The binder covers a mostly nonpolar surface of the MD-2-related lipid-recognition domain-containing protein from Diploptera punctata, a patch formed by strands and their neighbouring loops. No experiments are involved: all structures and effects on binding described here are computational predictions.

Target sequence: MKGNFSAFLVAILTGLSSVKATPYEVCTSPDFPEPADLRVTDCEETPCNFHRGKDVYAEVDFMPPQDMTKLTPWVQATVLGGTVNYTLPEQDGCKTLKEGQECPLKKDEKYTFVLDLPILKAYPKVSLFVQLTLLDGDTQEAVACFKIEGKVK

Starting binder, an 89-residue minibinder: GNNEKFQKILEIFMKIVKIMKEILKKKKKKGDDEQDELEDELEAFYFVAEQMYEQGEQGQFSEQQQEQQLQYMIYRLEKFFQRLLKLLQ

The two are predicted to dock like this:
Amino acid sequence: MKGNFSAFLVAILTGLSSVKATPYEVCTSPDFPEPADLRVTDCEETPCNFHRGKDVYAEVDFMPPQDMTKLTPWVQATVLGGTVNYTLPEQDGCKTLKEGQECPLKKDEKYTFVLDLPILKAYPKVSLFVQLTLLDGDTQEAVACFKIEGKVK
Amino acid sequence: GNNEKFQKILEIFMKIVKIMKEILKKKKKKGDDEQDELEDELEAFYFVAEQMYEQGEQGQFSEQQQEQQLQYMIYRLEKFFQRLLKLLQ
């Protein structure tokens, strides 16, 4: 078998293609599964800048561990030791998948959830952690989770 | 249940922070980055306490979550007080 130029090239390109991924913290206590990838717009390094009056936009790739008909996003913000829930304007995660994707979701296929998080002008200028957990809406099982540090400007 | 205790403690936290903000406002020096940062953090703490109060009324926190969150907030309040004392010297 000839040395696989494609396999060697894929290994190099896989390392290079991670340049646009946004680093994140894994969710522990409880341990939730990681996303397949996270891309926060205008954020290649944390803390991400969250500008008041603008939305934070992110794409979250994930692979359901089972067939799913309902997808529920759960957003939490932790500020100075206090954790609060944030209710997204659209609470049905099936409606905020990337264009061309819809529920039901098939096991082990890759889907992209689009997070659009408004940062209001009234928000204080502080650092916070944003946790997004994607839940199976029927079982309440977490299928992807990440935490990311942001700084409100 | 325990929501009543949680809500009362959060109200006390908000009152303490309001007093700290008023003290800091009276001692404000223009262009002091440390003072400006403390003001922003006190405002954020107050905002979070208000949100926790509202969400607690809706039953969004377990007893364990309530206890853990209050302990973290007490620790943060102690740190705010220490920073305020330093600025008043």

On the target, Val79 and the stretch from Gly82 to Asn85 lie in strands, joined by a turn at Leu80 and Gly81. A nearby loop carries Tyr123, Pro124, Lys125 and Val126. The binder faces this patch with its second and third helices and the loop between them. Each trial makes substitutions in the best binder so far, called the reference, and is compared with it.

Does changing glutamine 69 to asparagine sacrifice binding strength? No, predicted strength is preserved. From the third helix, Gln69 hydrogen-bonds to the backbone of the target's Thr83, which the shorter Asn69 only grazes. Meanwhile the binder's Tyr72 gains a hydrogen bond to the backbone of target Leu80, and its Val48 loses contact with target Gly82. Gains and losses may cancel, and the starting design remains the reference.

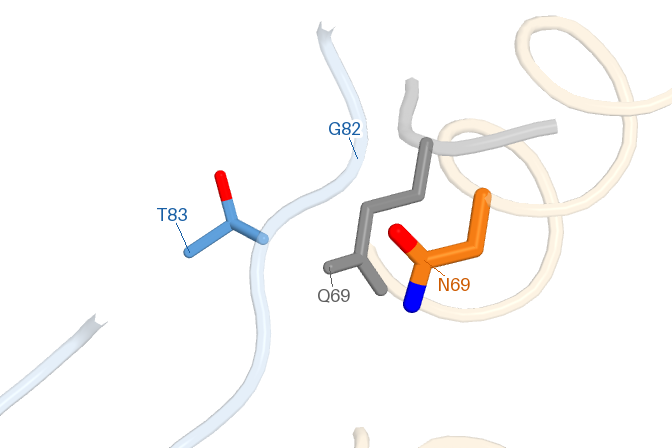
Glutamine 69 to asparagine, with the old side chain in gray, the new one in orange and the target's Gly82 and Thr83 in blue. Dashes in these pictures mark polar contacts in a single prediction; the description keeps to bonds found in a majority of the models.

What is the verdict on glutamine 55 to methionine? Strongly detrimental, by prediction. Gln55, in the second helix, rests against the target's Val84 and Asn85 and hydrogen-bonds to the Asn85 backbone. Methionine has similar length but no amide to make that bond, a plausible cause of the loss. The variant cannot be placed reliably on the target, so its contacts are unknown.

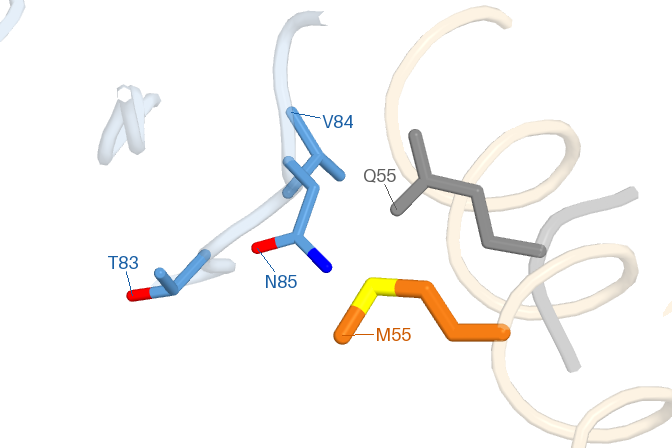
Glutamine 55 to methionine, beside the target's Thr83, Val84 and Asn85.

How would you describe the impact of phenylalanine 47 to tryptophan on binding? Positive, according to the prediction. Phe47, in the second helix, lies against the target's Tyr123, whereas Trp47 reaches both Val84 and Pro124. The larger ring system seems to bridge the target's strand and loop, covering nonpolar surface on each. Although the binder's Arg76 loses its contact with target Leu80, this design becomes the reference.

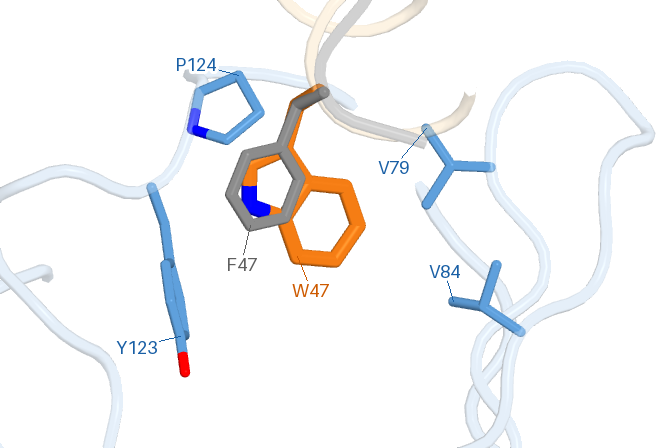
Phenylalanine 47 to tryptophan, with the target's Val79, Val84, Tyr123 and Pro124.

Does glutamate 41 to lysine hurt binding to the target? No, it is predicted to be essentially neutral. Both side chains lean from the second helix onto the target's Leu80, and the binder's Arg76 regains its contact with that leucine. Either residue can offer the carbon portion of its side chain, which may be why reversing the charge matters little in this design. The reference keeps Glu41.

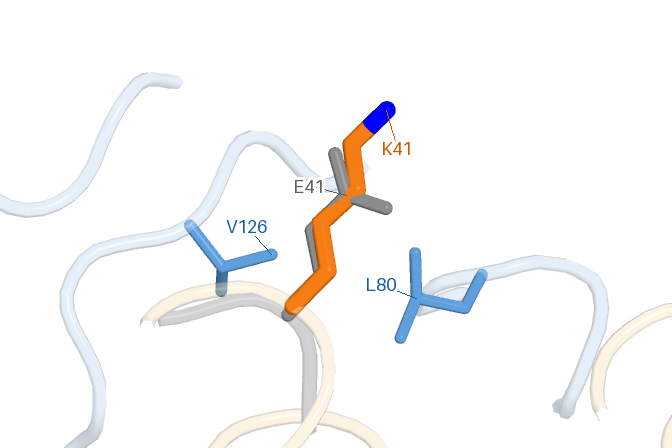
Glutamate 41 to lysine, near the target's Leu80 and Val126.

True or false: does glutamine 55 to tryptophan strengthen binding? False; predicted binding gets much weaker, and the complex has no dependable arrangement. In the reference, Gln55 still touches the target's Asn85 and hydrogen-bonds to its backbone. A bulky, rigid indole probably cannot reproduce the geometry of that flexible amide.

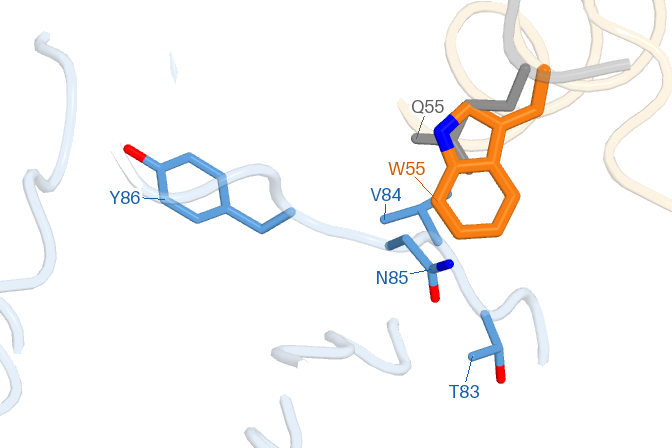
Glutamine 55 to tryptophan, alongside the target's Thr83, Val84, Asn85 and Tyr86.

Does phenylalanine 45 to leucine, together with glutamine 60 to arginine, improve binding, or is it a liability? The pair is a large predicted liability. In the second helix, Leu45 settles against the target's Leu80, which Phe45 only brushes. In the binder's loop, Arg60 hydrogen-bonds to target Thr87, replacing the bond from Gln60 to Asn85. Losing that partner may be costly, but this trial cannot divide the blame between the substitutions.

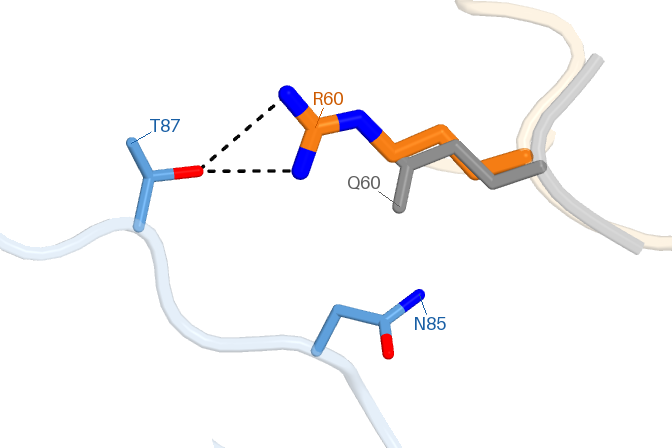
Glutamine 60 to arginine, with the target's Asn85 and Thr87.

Does alanine 44 to leucine sacrifice binding strength? Yes, a great deal of predicted strength is lost. Ala44, in the second helix, nestles against the target's Pro124 and Val126. With leucine there, no trustworthy binding arrangement emerges. The likely reading is that the helix sits close enough to this loop to leave room for a methyl group, but not for a branched chain.

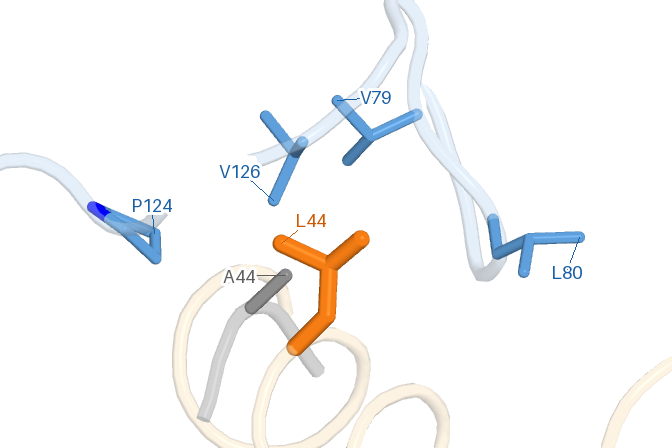
Alanine 44 to leucine, among the target's Val79, Leu80, Pro124 and Val126.

What is the verdict on glutamine 60 to histidine? Detrimental, the prediction says. Gln60 hydrogen-bonds from the binder's loop to the target's Asn85, while His60 makes only a glancing contact. Histidine can form hydrogen bonds, but its ring apparently does not put a donor or acceptor where the glutamine amide does.

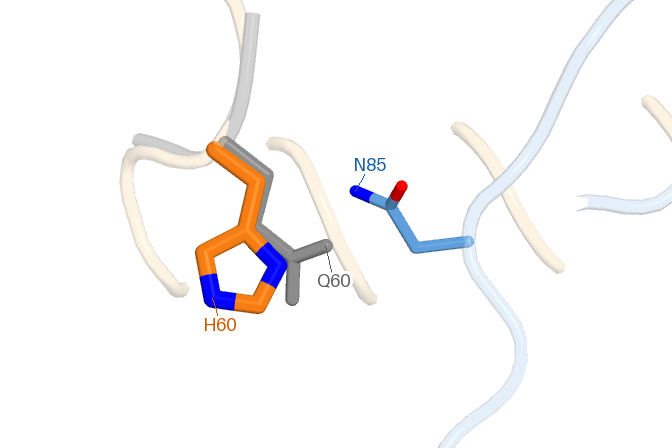
Glutamine 60 to histidine, next to the target's Asn85.

How would you describe the impact of valine 48 to alanine? Strongly negative, as modelled. Val48, in the second helix, fits against the target's Val79 and Gly82, while Ala48 meets Gly81 instead. The binder's Trp47 picks up contacts with target Val79 and Tyr123, without rescuing the design. Valine's branches probably fill space over the target's turn that alanine cannot.

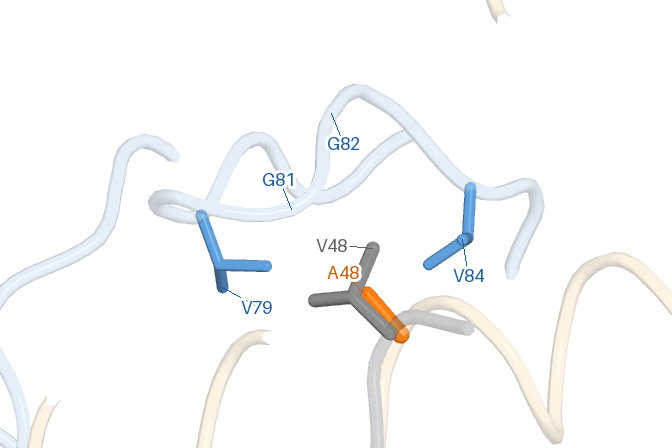
Valine 48 to alanine, with the target's Val79, Gly81, Gly82 and Val84.

Would glutamine 60 to serine hurt binding? Yes, predicted binding suffers. Ser60 scarcely reaches the target's Asn85, and the hydrogen bond made by Gln60 is gone. Serine is polar but presumably too short. Arginine, histidine and serine all give up this bond, which suggests that the position needs the right reach as well as polarity.

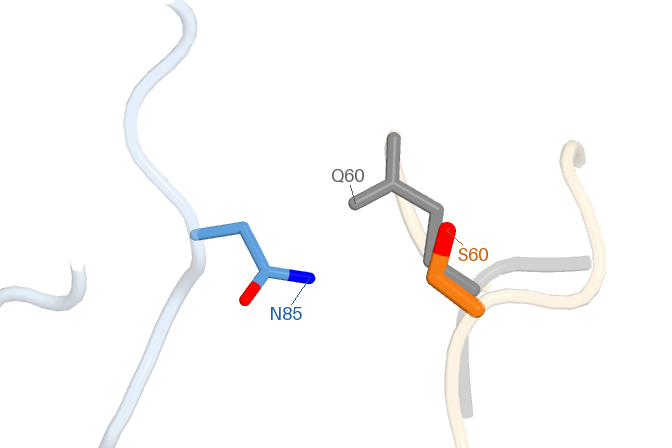
Glutamine 60 to serine, opposite the target's Asn85.

True or false: does glutamine 55 to leucine, combined with arginine 76 to glycine, strengthen binding? False; it is predicted to get much weaker, and the binder's position becomes uncertain. Leucine cannot make the hydrogen bond from Gln55 to the backbone of target Asn85. Arg76 only skims target Leu80 in this reference, but glycine could loosen the third helix. The result fits the earlier losses at position 55, though either substitution may contribute.

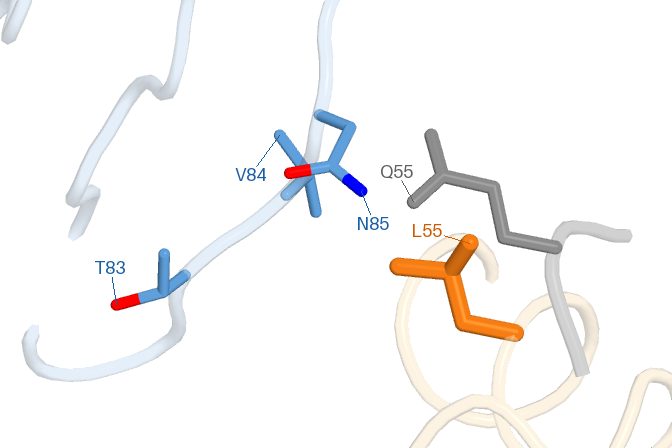
Glutamine 55 to leucine, beside the target's Thr83, Val84 and Asn85.

Does glutamate 43 to aspartate improve binding, or is it a liability? Neither; it is computed to be neutral. Both residues sit in the second helix at the fringe of the target's Pro124, and the binder's Arg76 gains contact with target Leu80. Shortening a peripheral side chain while keeping its charge seems to disturb little. The reference still differs from the start only by Trp47.

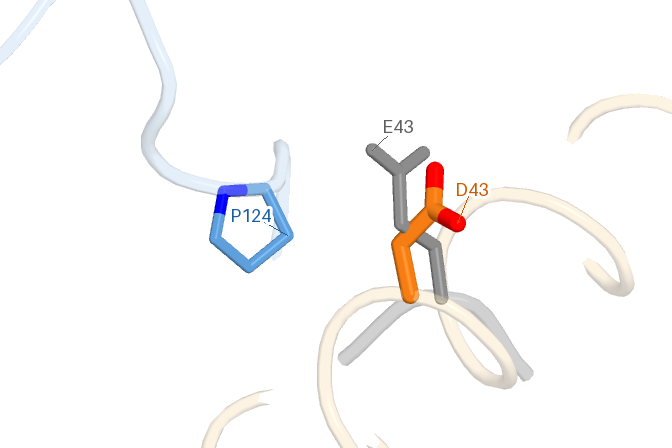
Glutamate 43 to aspartate, near the target's Pro124.

Does glutamine 69 to asparagine, paired with tyrosine 72 to glycine, sacrifice binding strength? No, predicted strength improves greatly, and this becomes the reference. Asn69 keeps the hydrogen bond to the backbone of target Thr83. Tyr72, also in the third helix, lies over target Leu80 and Gly81 and hydrogen-bonds to the Leu80 backbone, whereas Gly72 hardly meets either residue. Elsewhere the binder gains contacts from Phe45 to target Leu80, Val48 to target Val84 and Met73 to target Gly82, while its Trp47 leaves Val84.

Removing the ring may let the helices settle closer around the turn, where a shorter amide can reach Thr83. Asn69 alone is neutral in the starting design, but Gly72 is never tested alone, so the credit belongs to the pair.

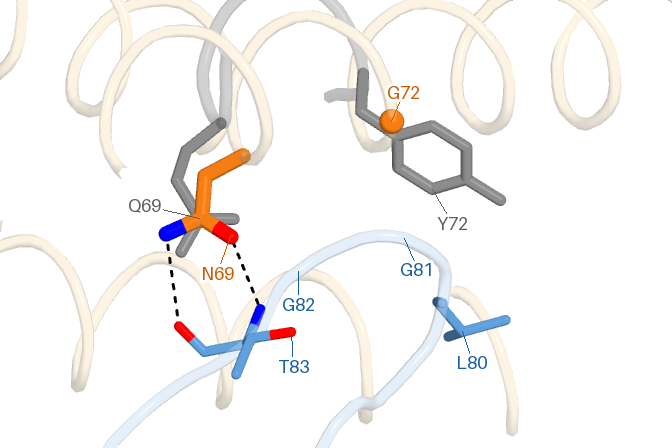
Glutamine 69 to asparagine and tyrosine 72 to glycine, with the target's Leu80, Gly81, Gly82 and Thr83.

What is the verdict on glutamine 55 to valine with asparagine 69 to serine? Strongly detrimental in the prediction. Ser69 preserves the hydrogen bond to the backbone of target Thr83, but Val55 makes no lasting contact, giving up the bond to the Asn85 backbone. The binder's Gln60 also loses its bond to Asn85, and its Val48 loses target Val84, although its Met73 gains target Gly81. These contacts cast suspicion on position 55 without clearing the serine.

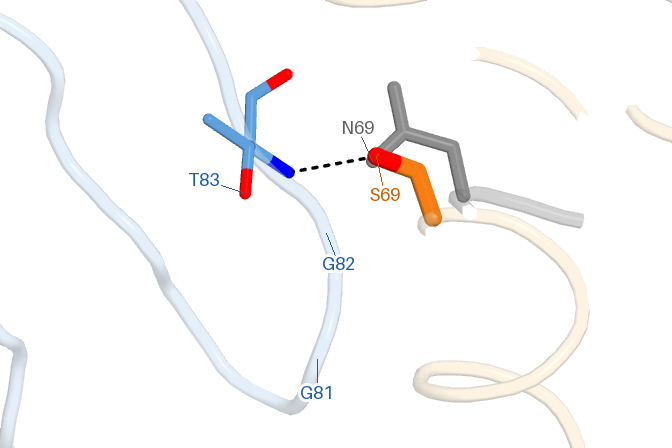
Asparagine 69 to serine, with the target's Gly81, Gly82 and Thr83.

How would you describe the impact of arginine 76 to phenylalanine? Negligible, most likely, going by the prediction. Both residues reach from the third helix to the target's Leu80, but with Phe76 present the binder's own Phe80 loses contact with that leucine. One nonpolar contact may simply displace another. The reference keeps Arg76.

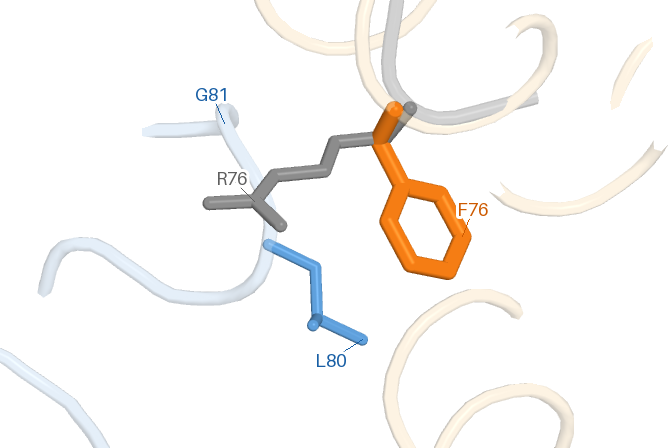
Arginine 76 to phenylalanine, beside the target's Leu80 and Gly81.

Does changing the binder's phenylalanine 80 to tyrosine hurt binding? Yes, predicted binding suffers badly. Phe80, in the third helix, rests on the target's Leu80, while Tyr80 is left at its margin. The binder's Glu41 and Phe45 lose that leucine too, and its Val48 loses target Val84. The added hydroxyl may be hard to accommodate in this nonpolar cluster, shifting the residues around it.

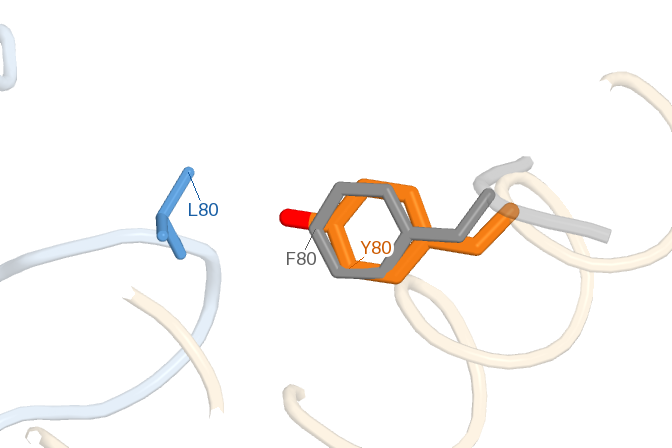
Binder phenylalanine 80 to tyrosine, with the target's Leu80.

True or false: does glutamine 71 to lysine strengthen binding? False; predicted binding is essentially unchanged. Neither side chain at this third-helix position keeps any contact with the target, so the added charge probably has little to act on. The reference keeps Gln71.

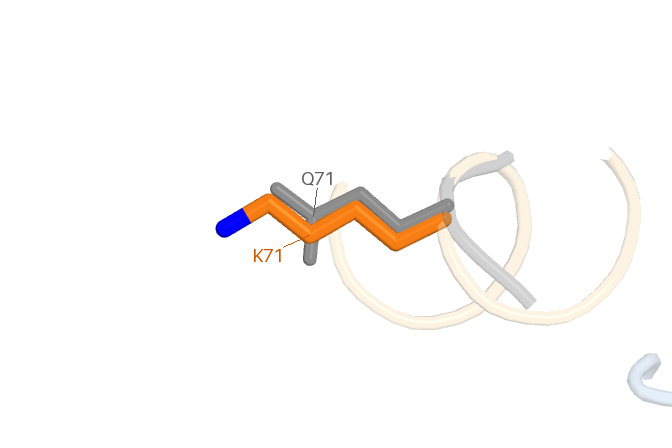
Glutamine 71 to lysine, with no target residue close enough to be drawn.

Does glutamate 41 to lysine, now in the reference carrying Asn69 and Gly72, improve binding, or is it a liability? It improves predicted binding and is carried forward. Glu41 lies against the target's Leu80, whereas Lys41 only brushes it. The binder's Asp40 gains contact with target Lys125, a favorable pairing of charges, but its Val48 loses target Val84 and its Phe80 loses target Leu80. These mixed changes do not clearly explain the gain. The same substitution is neutral in the earlier reference, so its value seems to depend on its surroundings.

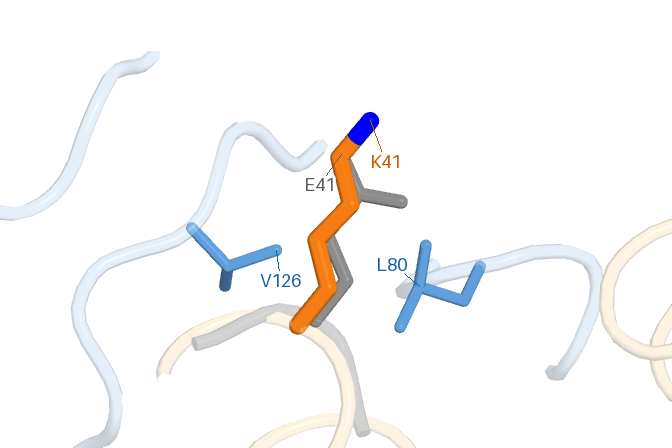
Glutamate 41 to lysine, near the target's Leu80 and Val126.

That design is the best overall. It carries glutamate 41 to lysine, phenylalanine 47 to tryptophan, glutamine 69 to asparagine and tyrosine 72 to glycine. It is predicted to bind far better than the start, through a confidently modelled interface.

Final binder: GNNEKFQKILEIFMKIVKIMKEILKKKKKKGDDEQDELEDKLEAFYWVAEQMYEQGEQGQFSEQQQEQNLQGMIYRLEKFFQRLLKLLQ

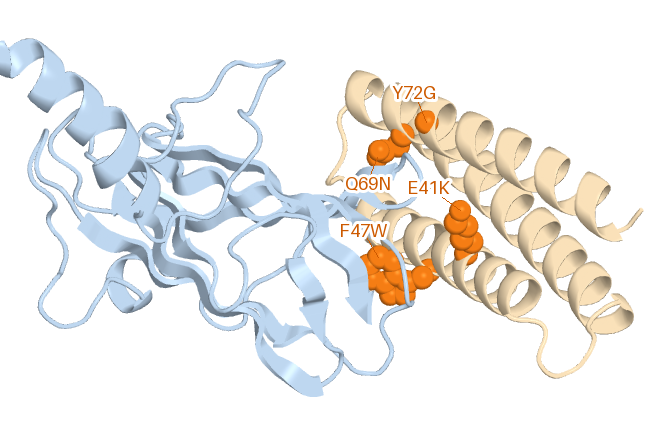
The whole final complex, with the target in pale blue, the binder in pale orange and the side chains that differ from the start as orange spheres.

The predictions favor a closely fitted nonpolar core with polar anchors along the target's strand. In the binder's second helix, that means a small Ala44 against target Pro124 and Val126, a branched Val48 over Val79 and Gly82, and a broad Trp47, which in the final design spans Val84, Tyr123 and Pro124. The binder's Gln51, Met52 and Phe61 also cover target Val84, and its Phe45 and Arg76 flank target Leu80. The favored anchors are amides: Gln55 to the backbone of target Asn85, Gln60 to the same residue, and Asn69 to the backbone of Thr83. Asn69 together with Gly72 suits the target's turn, and Lys41 helps in that setting.

The predictions argue against hydrophobic replacements for Gln55, residues at 60 that miss Asn85, a leucine's bulk at 44, a smaller side chain at 48 and a hydroxyl on the binder's Phe80. Binder positions 43, 71 and 76 tolerate the single substitutions tried. Above all, they favor side chains sized to the available space, with the hydrogen bonds to the target's Asn85 left intact.